# Side-chain changes in a nanobody against a DUF7673 domain-containing protein

Target, a DUF7673 domain-containing protein: MWGDAHSPPVQTNKPRKRSMTAKQDSERAALARLIKIAKGDTGQSRRVADFLLAWWNAGSCGSFDLTSLWALDRAIVEDMTVVFGLIGQAGNYPDQLDPALGPEFAAIIAQWRPALAD

Starting nanobody (VHH): EVQLVESGGGVVQPGGSLRLSCAASGFTVSDAYMYWYRQAAGIERELIASILSDTLIEYVDSVKGRFTISRDNSENTMYLQMNSLRAEDTGLYYCARLVLDTEGKHPFRFYWGQGTLVTVSS

Computed backbone of the complex, before any changes:
């Protein structure tokens, strides 16, 4: 059933940003969906932003309260589970994993963490 | 020194238009993550529009189709074109710059202008 025989990843002659496996594609799709949600203005958007920003920097952006999962739709929790695994395996901050994520996280920070220093 | 100076606010009737300007000094607007926020009385300051690269421009739903963010690199100025204005658009409008400082653990810093007042009333 789950041996080492996987469907080969789709290979293309055209340049892709980086050669990616089907697992990596699935992880990046989950992350992209969460980022889109986090840019919204709902209570679920806030909780997803809290999760992502704890990855960015827990000291400056805050930690993630795990009981927040109880207030999220199942599909969102499933995507967070995928991204939680990504974070644990990658060992990189978001913009180190992919520089294109810098602007995406800048958008989330601007929505949920405008620093009102005065 | 980084400075942001908003201008172009005023009183306008519902359905009217205004163009806000954010003149920047101390940095190049085309290299920066920049934003418009607004704040009505008694409400937290809210993000309304972002220009984060030539290809990443975003709006909150309540202003999509009515507001357009842009920048002019030759004048080092960011703009907000506001059309079809509504009473709920009344508030102080702030421009902001976000610096992502990767020294240490990805800290960040906002720079704010002083705000320009927009009043939409009959």
């Amino acid at each position: 059933m789950w041996g080492d025989a996987h469907s080969p990843p789709v290979q293309t002659n055209k340049p892709r940003k980086r050669s990616m496996t089907a697992k990596q594609d699935s992880e990046r799709a989950a992350l992209a969906r969460l980022i889109k949600i986090a840019k919204g203005d709902t209570g679920q958007s806030r909780r997803v932003a809290d999760f992502l920003l704890a990855w960015w920097n827990a000291g400056s952006c805050g930690s993630f309260d795990l009981t927040s999962l109880w207030a999220l739709d199942r599909a969102i929790v499933e995507d967070m589970t995928v991204v939680f695994g990504l974070i644990g395996q990658a060992g990189n901050y978001p913009d180190q994993l992919d520089p294109a994520l810098g602007p995406e996280f800048a958008a989330i920070i601007a929505q949920w963490r405008p620093a009102l220093a005065d | 020194e980084v400075q942001l100076v908003e201008s172009g606010g005023g009183v306008v009737q519902p359905g009217g238009s205004l163009r806000l300007s954010c003149a920047a000094s101390g940095f190049t607007v085309s290299d920066a993550y920049m934003y418009w926020y607004r704040q009505a009385a008694g409400i937290e300051r809210e993000l309304i529009a972002s220009i984060l690269s030539d290809t990443l421009i975003e709006y909150v739903d309540s202003v999509k189709g009515r507001f357009t963010i842009s920048r002019d690199n030759s004048e080092n100025t960011m703009y907000l074109q506001m059309n079809s204005l509504r009473a709920e658009d009344t508030g102080l409008y702030y421009c902001a710059r976000l610096v992502l400082d990767t020294e240490g653990k990805h800290p960040f810093r906002f720079y704010w202008g002083q705000g320009t007042l927009v009043t939409v009333s009959s």

The site is largely helical. A mostly nonpolar stretch of the target, from Pro103 to Leu116, meets the binder's framework and all three CDR loops. CDR3 also reaches target Trp56, Asn57, Tyr93 and Asp95, while CDR2 reaches target Lys39.

All structures and outcomes are computed rather than measured, with each shift in binding taken from how a structure prediction model rates that variant's interface. Numbering runs sequentially along each chain. Each round changes the parent sequence, meaning the best binder so far, and is compared with it.

## 1. Position 105

The binder takes valine in place of Lys105, a CDR3 residue whose backbone hydrogen-bonds to target Asn57. The change is predicted to be harmless but brings no gain, so the parent sequence stays. Valine makes the same bond, which probably depends little on the side chain.

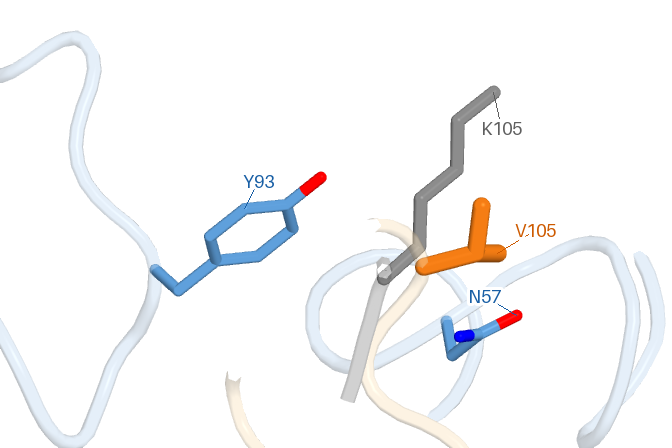
Valine (orange) in place of Lys105 (gray), with target Asn57 and Tyr93 in blue. Only one of the repeated predictions is pictured each time, with dashes for its possible hydrogen bonds; the text counts only contacts that most of the models share.

## 2. Positions 33 and 105

This round puts arginine in place of Tyr33, which rests on target Pro103 and Ala106 from CDR1, and isoleucine in place of Lys105, the backbone partner of target Asn57. Predicted affinity falls sharply, and both changes are dropped. No reliable pose emerges, so contacts cannot be read. Since position 105 tolerates valine, the likelier cause is a charge replacing a ring on a nonpolar surface.

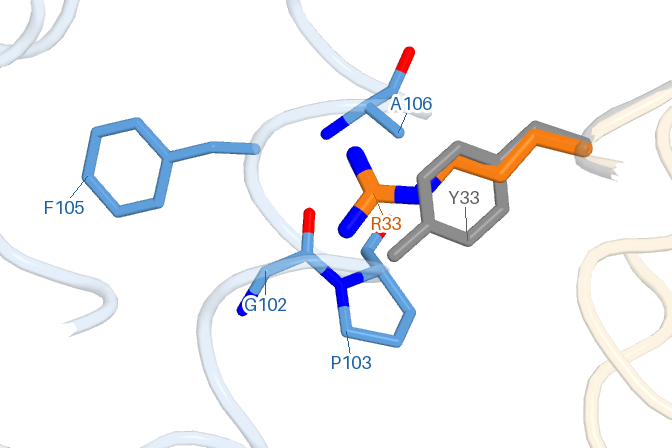
Arginine in place of Tyr33, laid onto the parent's pose beside target Pro103 and Ala106.

## 3. Positions 56 and 106

The changes are phenylalanine in place of Leu56, which touches target Pro103 from CDR2, and arginine in place of His106 in CDR3, which contacts target Trp56 and Tyr93 and hydrogen-bonds to Asp95. The modelled interaction gets stronger, and both are kept. Phenylalanine extends to target Glu104, while arginine adds contact with target Asn57 and forms a salt bridge with Asp95. Binder Phe108 also gains target Arg113. Either change could account for the improvement.

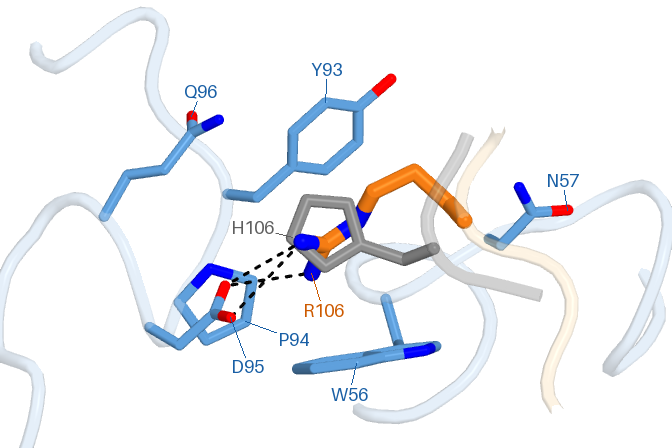
Arginine in place of His106, with target Trp56, Asn57, Tyr93 and Asp95.

## 4. Position 100

CDR3 receives isoleucine in place of Leu100, which lies against target Trp56 and Ala106. The variant outperforms the parent sequence in silico and replaces it. Isoleucine touches the same residues, so the contacts do not explain the gain. Branching nearer the backbone may steady the loop.

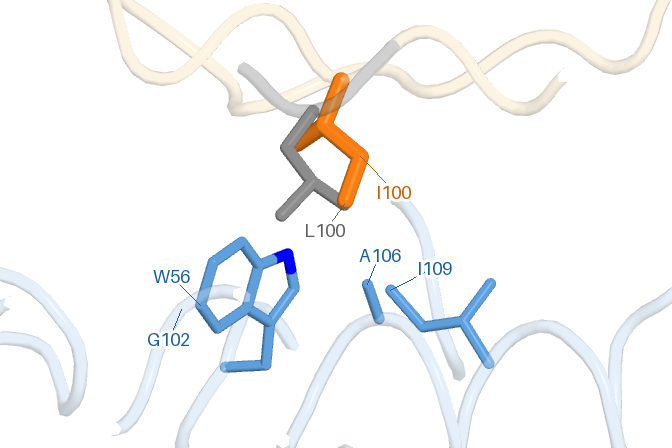
Isoleucine in place of Leu100, with target Trp56, Ala106 and Ile109.

## 5. Position 106

Histidine returns in place of Arg106, which lies along target Trp56, Asn57 and Tyr93 and pairs with Asp95. Predicted affinity falls, so arginine stays. Histidine hydrogen-bonds to Asp95 without the salt bridge, and binder Ile100, Phe108 and Phe110 each lose some packing. This isolates a benefit of arginine, plausibly its reach and positive charge, as histidine is mostly neutral.

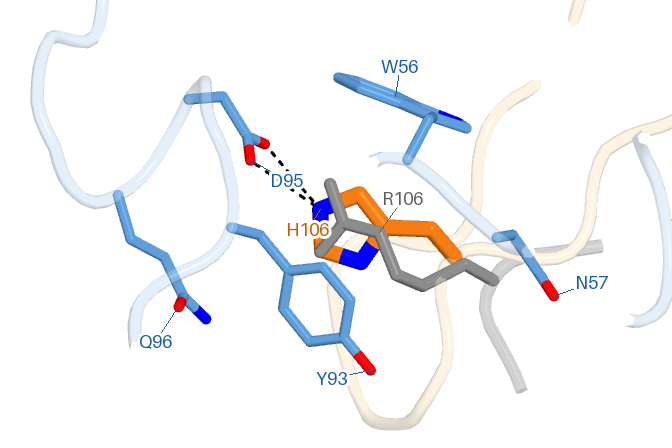
Histidine in place of Arg106, with target Trp56, Tyr93 and Asp95.

## 6. Position 107

Aspartate goes in place of Pro107, a CDR3 residue that only grazes target Ser60. The change is predicted to be helpful and is carried forward. Aspartate merely brushes target Asn57 and Ser60, too little to explain the result. Removing proline's backbone constraint may let neighbouring residues settle better.

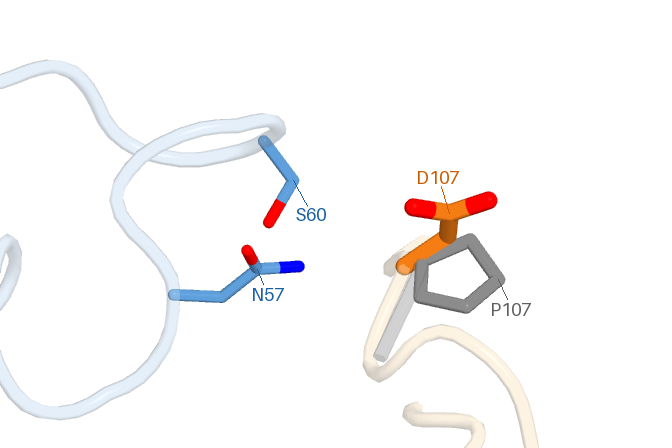
Aspartate in place of Pro107, near target Asn57 and Ser60.

## 7. Position 110

The change is arginine in place of Phe110, whose CDR3 ring covers target Ile109, Ala110, Arg113, Pro114 and Ala115. The modelled interaction gets much weaker, and phenylalanine stays. Arginine hydrogen-bonds to the backbone of target Arg113 and Ala115 but keeps packing only against Pro114. The pose shifts, pulling binder Tyr33 off target Pro103. The new polar bonds apparently cannot make up for the lost nonpolar cover.

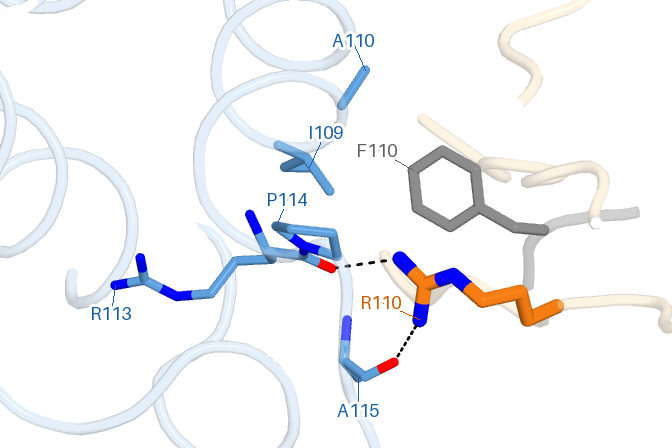
Arginine in place of Phe110, with target Ile109, Arg113, Pro114 and Ala115.

## 8. Positions 56 and 108

This variant has leucine in place of Phe56, which touches target Pro103 and Glu104, and valine in place of CDR3's Phe108, which spans target Ser60, Cys61, Ile109 and Arg113. It underperforms in silico and is set aside. Of those partners, leucine retains only Pro103 and valine only Ile109. Reduced packing is a likely cause, though the cost cannot be divided between the changes.

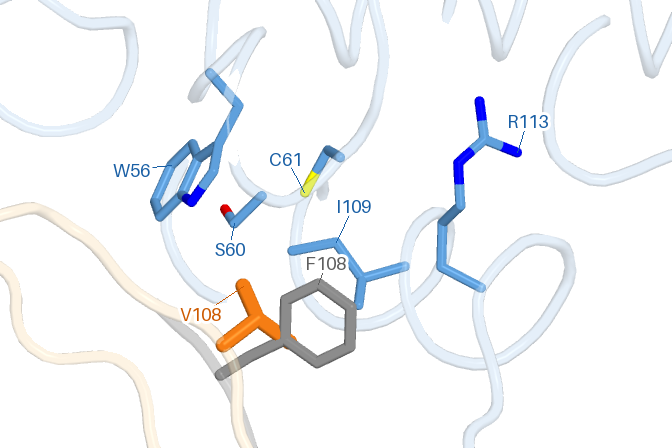
Valine in place of Phe108, with target Ser60, Cys61, Ile109 and Arg113.

## 9. Position 106

Methionine is tried in place of Arg106, the salt-bridge partner of target Asp95. The change is predicted to be harmful and is not kept. Methionine lies against target Trp56, Tyr93, Asp95 and Gln96, and the nearby binder backbone gains hydrogen bonds to Gln96. A long chain without a charge seems insufficient here.

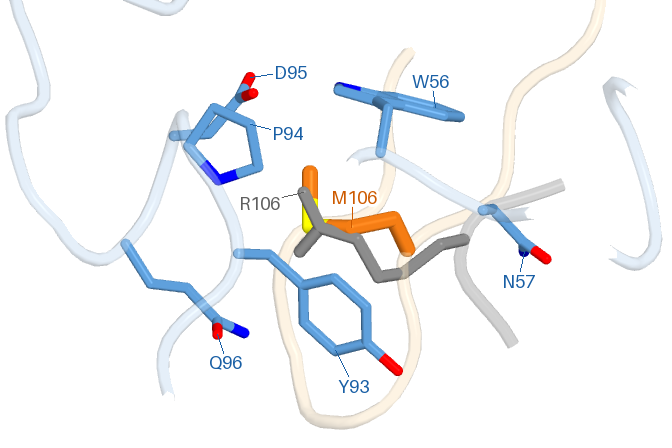
Methionine in place of Arg106, with target Trp56, Tyr93, Asp95 and Gln96.

## 10. Positions 100 and 110

The binder takes tyrosine in place of Ile100, which contacts target Trp56 and Ala106, and tyrosine in place of Phe110, which sits over target Ile109 and Pro114. Predicted affinity falls steeply, leaving the parent sequence as it is. The model cannot place this binder with confidence. Crowding at position 100 or a buried hydroxyl at 110 could be responsible, but neither is tested alone.

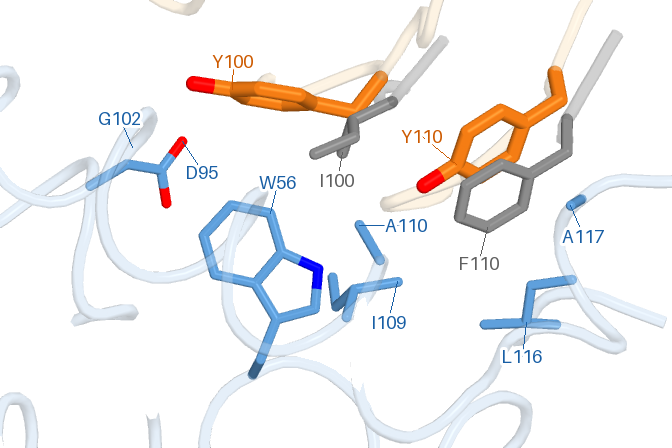
Tyrosines in place of Ile100 and Phe110, with target Trp56, Ile109 and Leu116.

## 11. Positions 100 and 110

Here the changes are glutamate in place of Ile100, beside target Trp56, and tryptophan in place of Phe110, on the patch around target Pro114. Together they are predicted to be very harmful, and neither is kept. There is no trustworthy pose to inspect. Glutamate may bury a charge among nonpolar groups, and tryptophan may be too large.

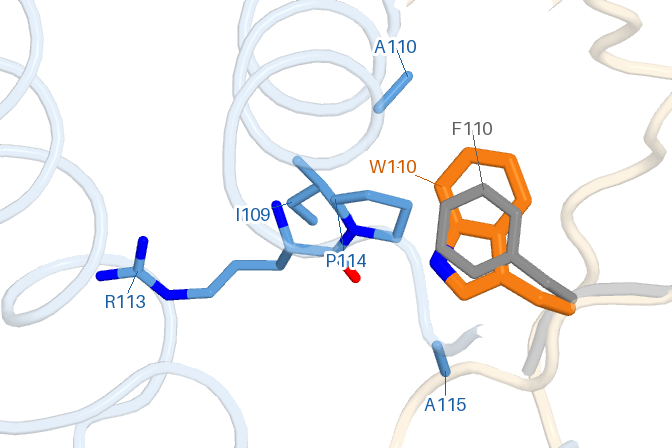
Tryptophan in place of Phe110, laid onto the parent's pose beside target Ile109, Arg113 and Pro114.

## 12. Position 106

This round tests leucine in place of Arg106, which contacts target Trp56, Asn57 and Tyr93 and pairs with Asp95. The variant underperforms by a wide margin in silico and is discarded. Leucine still touches Trp56, Tyr93 and Asp95, but binder Ile100 and Thr102 lose packing. Like histidine and methionine, it forms no salt bridge, which points to charge as the shared deficit. The contacts do not clearly explain why leucine fares especially poorly.

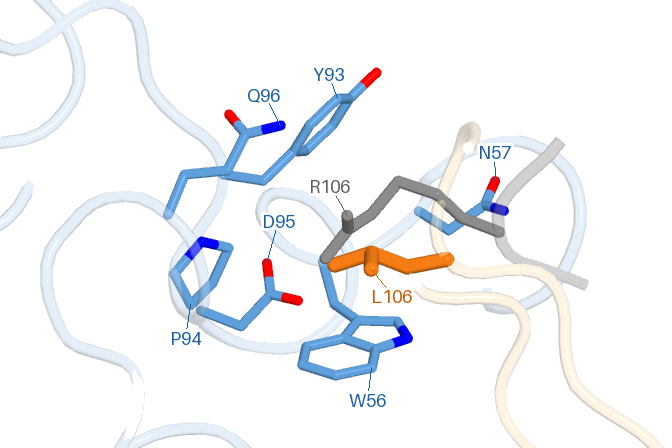
Leucine in place of Arg106, with target Trp56, Tyr93 and Asp95.

## 13. Positions 102 and 110

CDR3 receives isoleucine in place of Thr102, which touches target Trp56, and lysine in place of Phe110, which covers target Ile109 and Pro114. The modelled interaction gets far weaker, and both are dropped. In a shifted pose, isoleucine adds target Gly102, Phe105 and Ala106, while lysine leaves the ring's patch for a salt bridge with target Asp118. Binder Tyr33 and Tyr35 slide as in round 7, suggesting that a positive residue at 110 is again the problem.

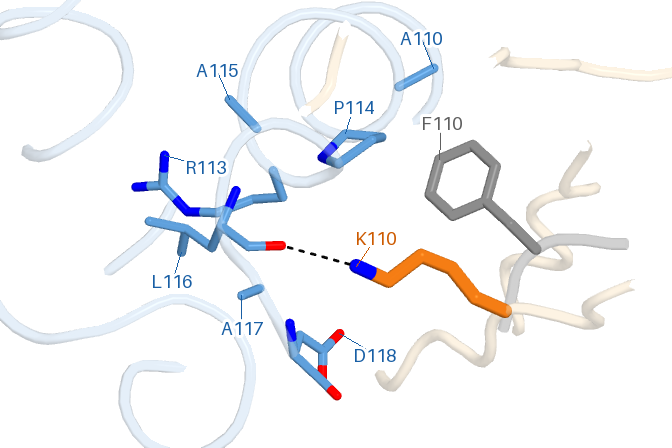
Lysine in place of Phe110, with target Pro114, Leu116 and Asp118.

## 14. Positions 56 and 101

Leucine goes in place of Phe56, the neighbour of target Pro103 and Glu104, along with leucine in place of Asp101, a CDR3 residue with no consistent target contact. Predicted affinity falls, and the parent sequence stands. Binder Leu56 loses Glu104, Leu101 only skims target Trp56, and binder Tyr35 loses its hydrogen bond to target Ala106. As in round 8, removing the ring may matter, but the second change clouds that reading.

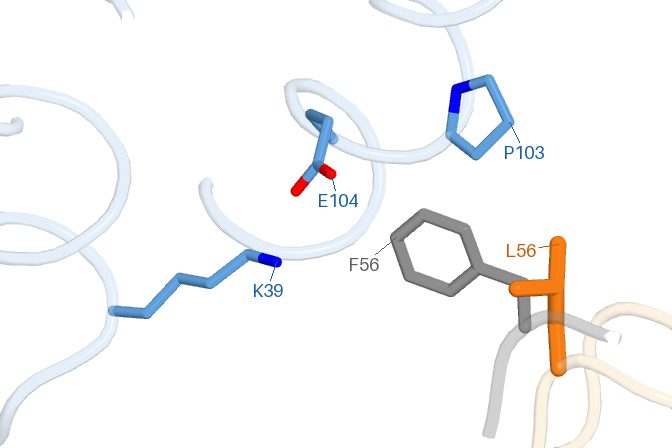
Leucine in place of Phe56, with target Lys39, Pro103 and Glu104.

## 15. Positions 100 and 108

The variant carries leucine in place of Ile100, against target Trp56 and Ala106, and valine in place of Phe108, against target Ser60, Cys61, Ile109 and Arg113. The pair is predicted to be harmful and is not adopted. Leucine adds target Gly102, while valine touches target Cys61, Ile109 and Leu116, and binder Arg45 loses Leu116. Round 4 already favors isoleucine at 100, so valine's share is uncertain.

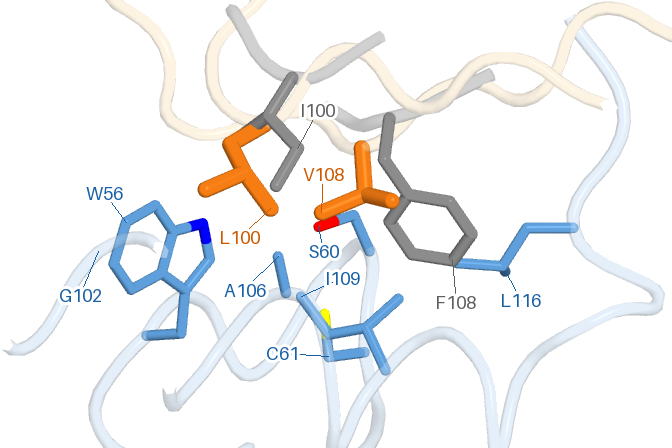
Leucine in place of Ile100 and valine in place of Phe108, with target Trp56, Cys61 and Ile109.

## 16. Position 56

The binder takes tyrosine in place of Phe56, which rests on target Pro103 and Glu104. Predicted affinity is essentially unchanged, and phenylalanine stays. Tyrosine preserves the packing and adds hydrogen bonds to target Lys39 and Glu104. These may do little more than replace bonds to water.

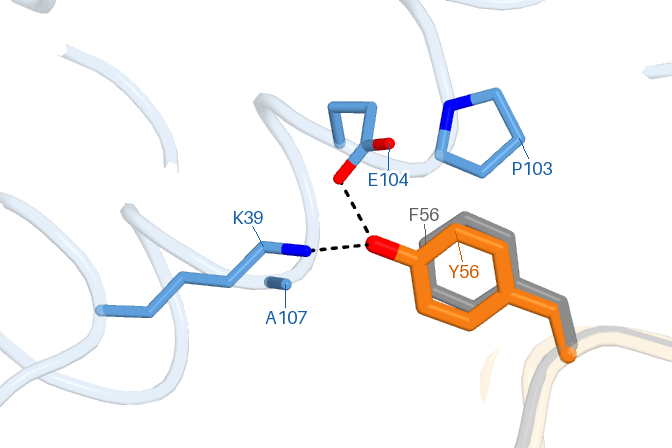
Tyrosine in place of Phe56, with target Lys39, Pro103 and Glu104.

## 17. Positions 105 and 108

The changes are serine in place of Lys105, whose backbone bonds to target Asn57, and isoleucine in place of Phe108, which spans target Ser60, Cys61, Ile109 and Arg113. Predicted affinity rises, and both enter the parent sequence. Serine keeps the backbone bond, isoleucine retains only Cys61 and Ile109, and binder Ile100 and Thr102 lose some packing. The contacts therefore offer no clear explanation. Isoleucine may fit more comfortably, or serine may suit the loop.

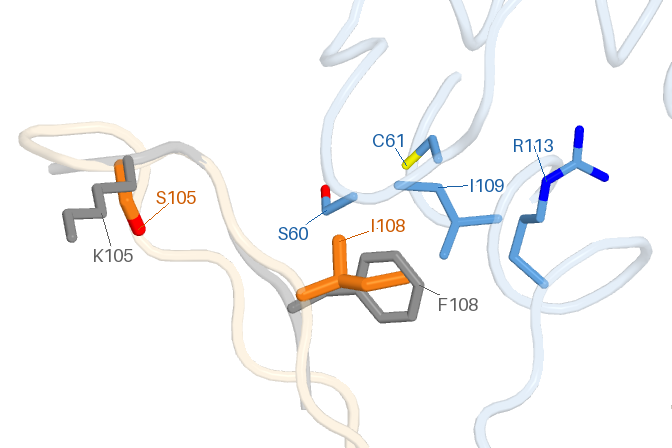
Serine in place of Lys105 and isoleucine in place of Phe108, with target Ser60, Cys61 and Ile109.

## 18. Position 58

CDR2 receives tyrosine in place of Glu58, which forms a salt bridge with target Lys39 but also lies near the like charge of target Glu104. The modelled interaction gets weaker, so glutamate stays. Tyrosine touches Lys39 and hydrogen-bonds to its backbone. The salt bridge appears to be worth more than relief from the nearby repulsion.

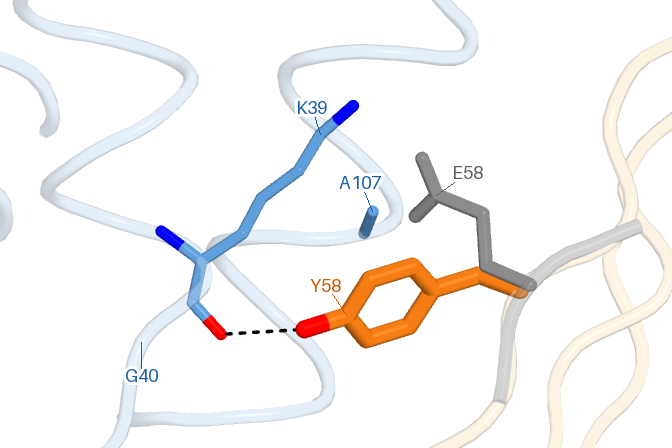
Tyrosine in place of Glu58, with target Lys39, Gly40 and Ala107.

## The resulting design

The best design comes from round 17 and far outperforms the start in silico. Its changed residues are Phe56, Ile100, Ser105, Arg106, Asp107 and Ile108.

Final nanobody: EVQLVESGGGVVQPGGSLRLSCAASGFTVSDAYMYWYRQAAGIERELIASILSDTFIEYVDSVKGRFTISRDNSENTMYLQMNSLRAEDTGLYYCARLVIDTEGSRDIRFYWGQGTLVTVSS

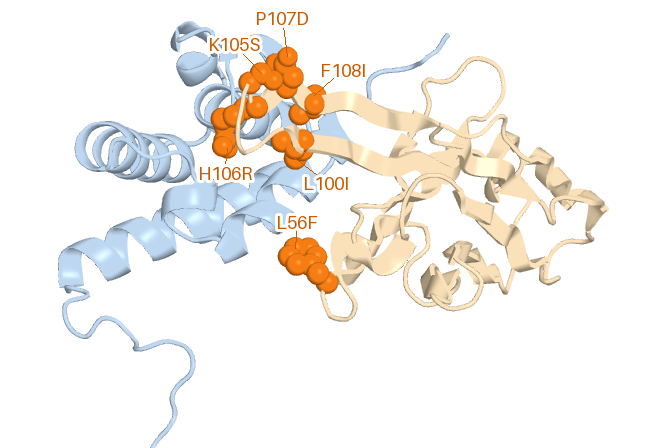
The whole final complex, with the target pale blue, the binder pale orange and side chains that differ from the start as orange spheres.

## What this target wants from a binder

The predictions favor broad nonpolar coverage of the target from Pro103 to Leu116. Binder Phe110 appears central, alongside Tyr33, Tyr35, Tyr37, Leu47, Leu52, Leu98 and Trp112, though most of those are never varied. They also favor two charge pairs: binder Arg106 with target Asp95, and binder Glu58 with target Lys39.

Within CDR3, the model prefers isoleucine to leucine at 100 and aspartate to proline at 107. Binder Phe56, Ser105 and Ile108 belong to improved pairs, with their individual benefits unresolved. Position 56 accepts tyrosine about as well as phenylalanine, and position 105, which bonds through its backbone, looks tolerant.

The predictions argue against a positive residue at binder position 110 and against giving up either salt bridge. Arginine at 33, tyrosine or glutamate at 100, valine at 108 and larger rings at 110 are also suspect, although each is seen only in a pair. Extra contacts alone are a poor guide: the favored designs keep the nonpolar face seated and both charges paired.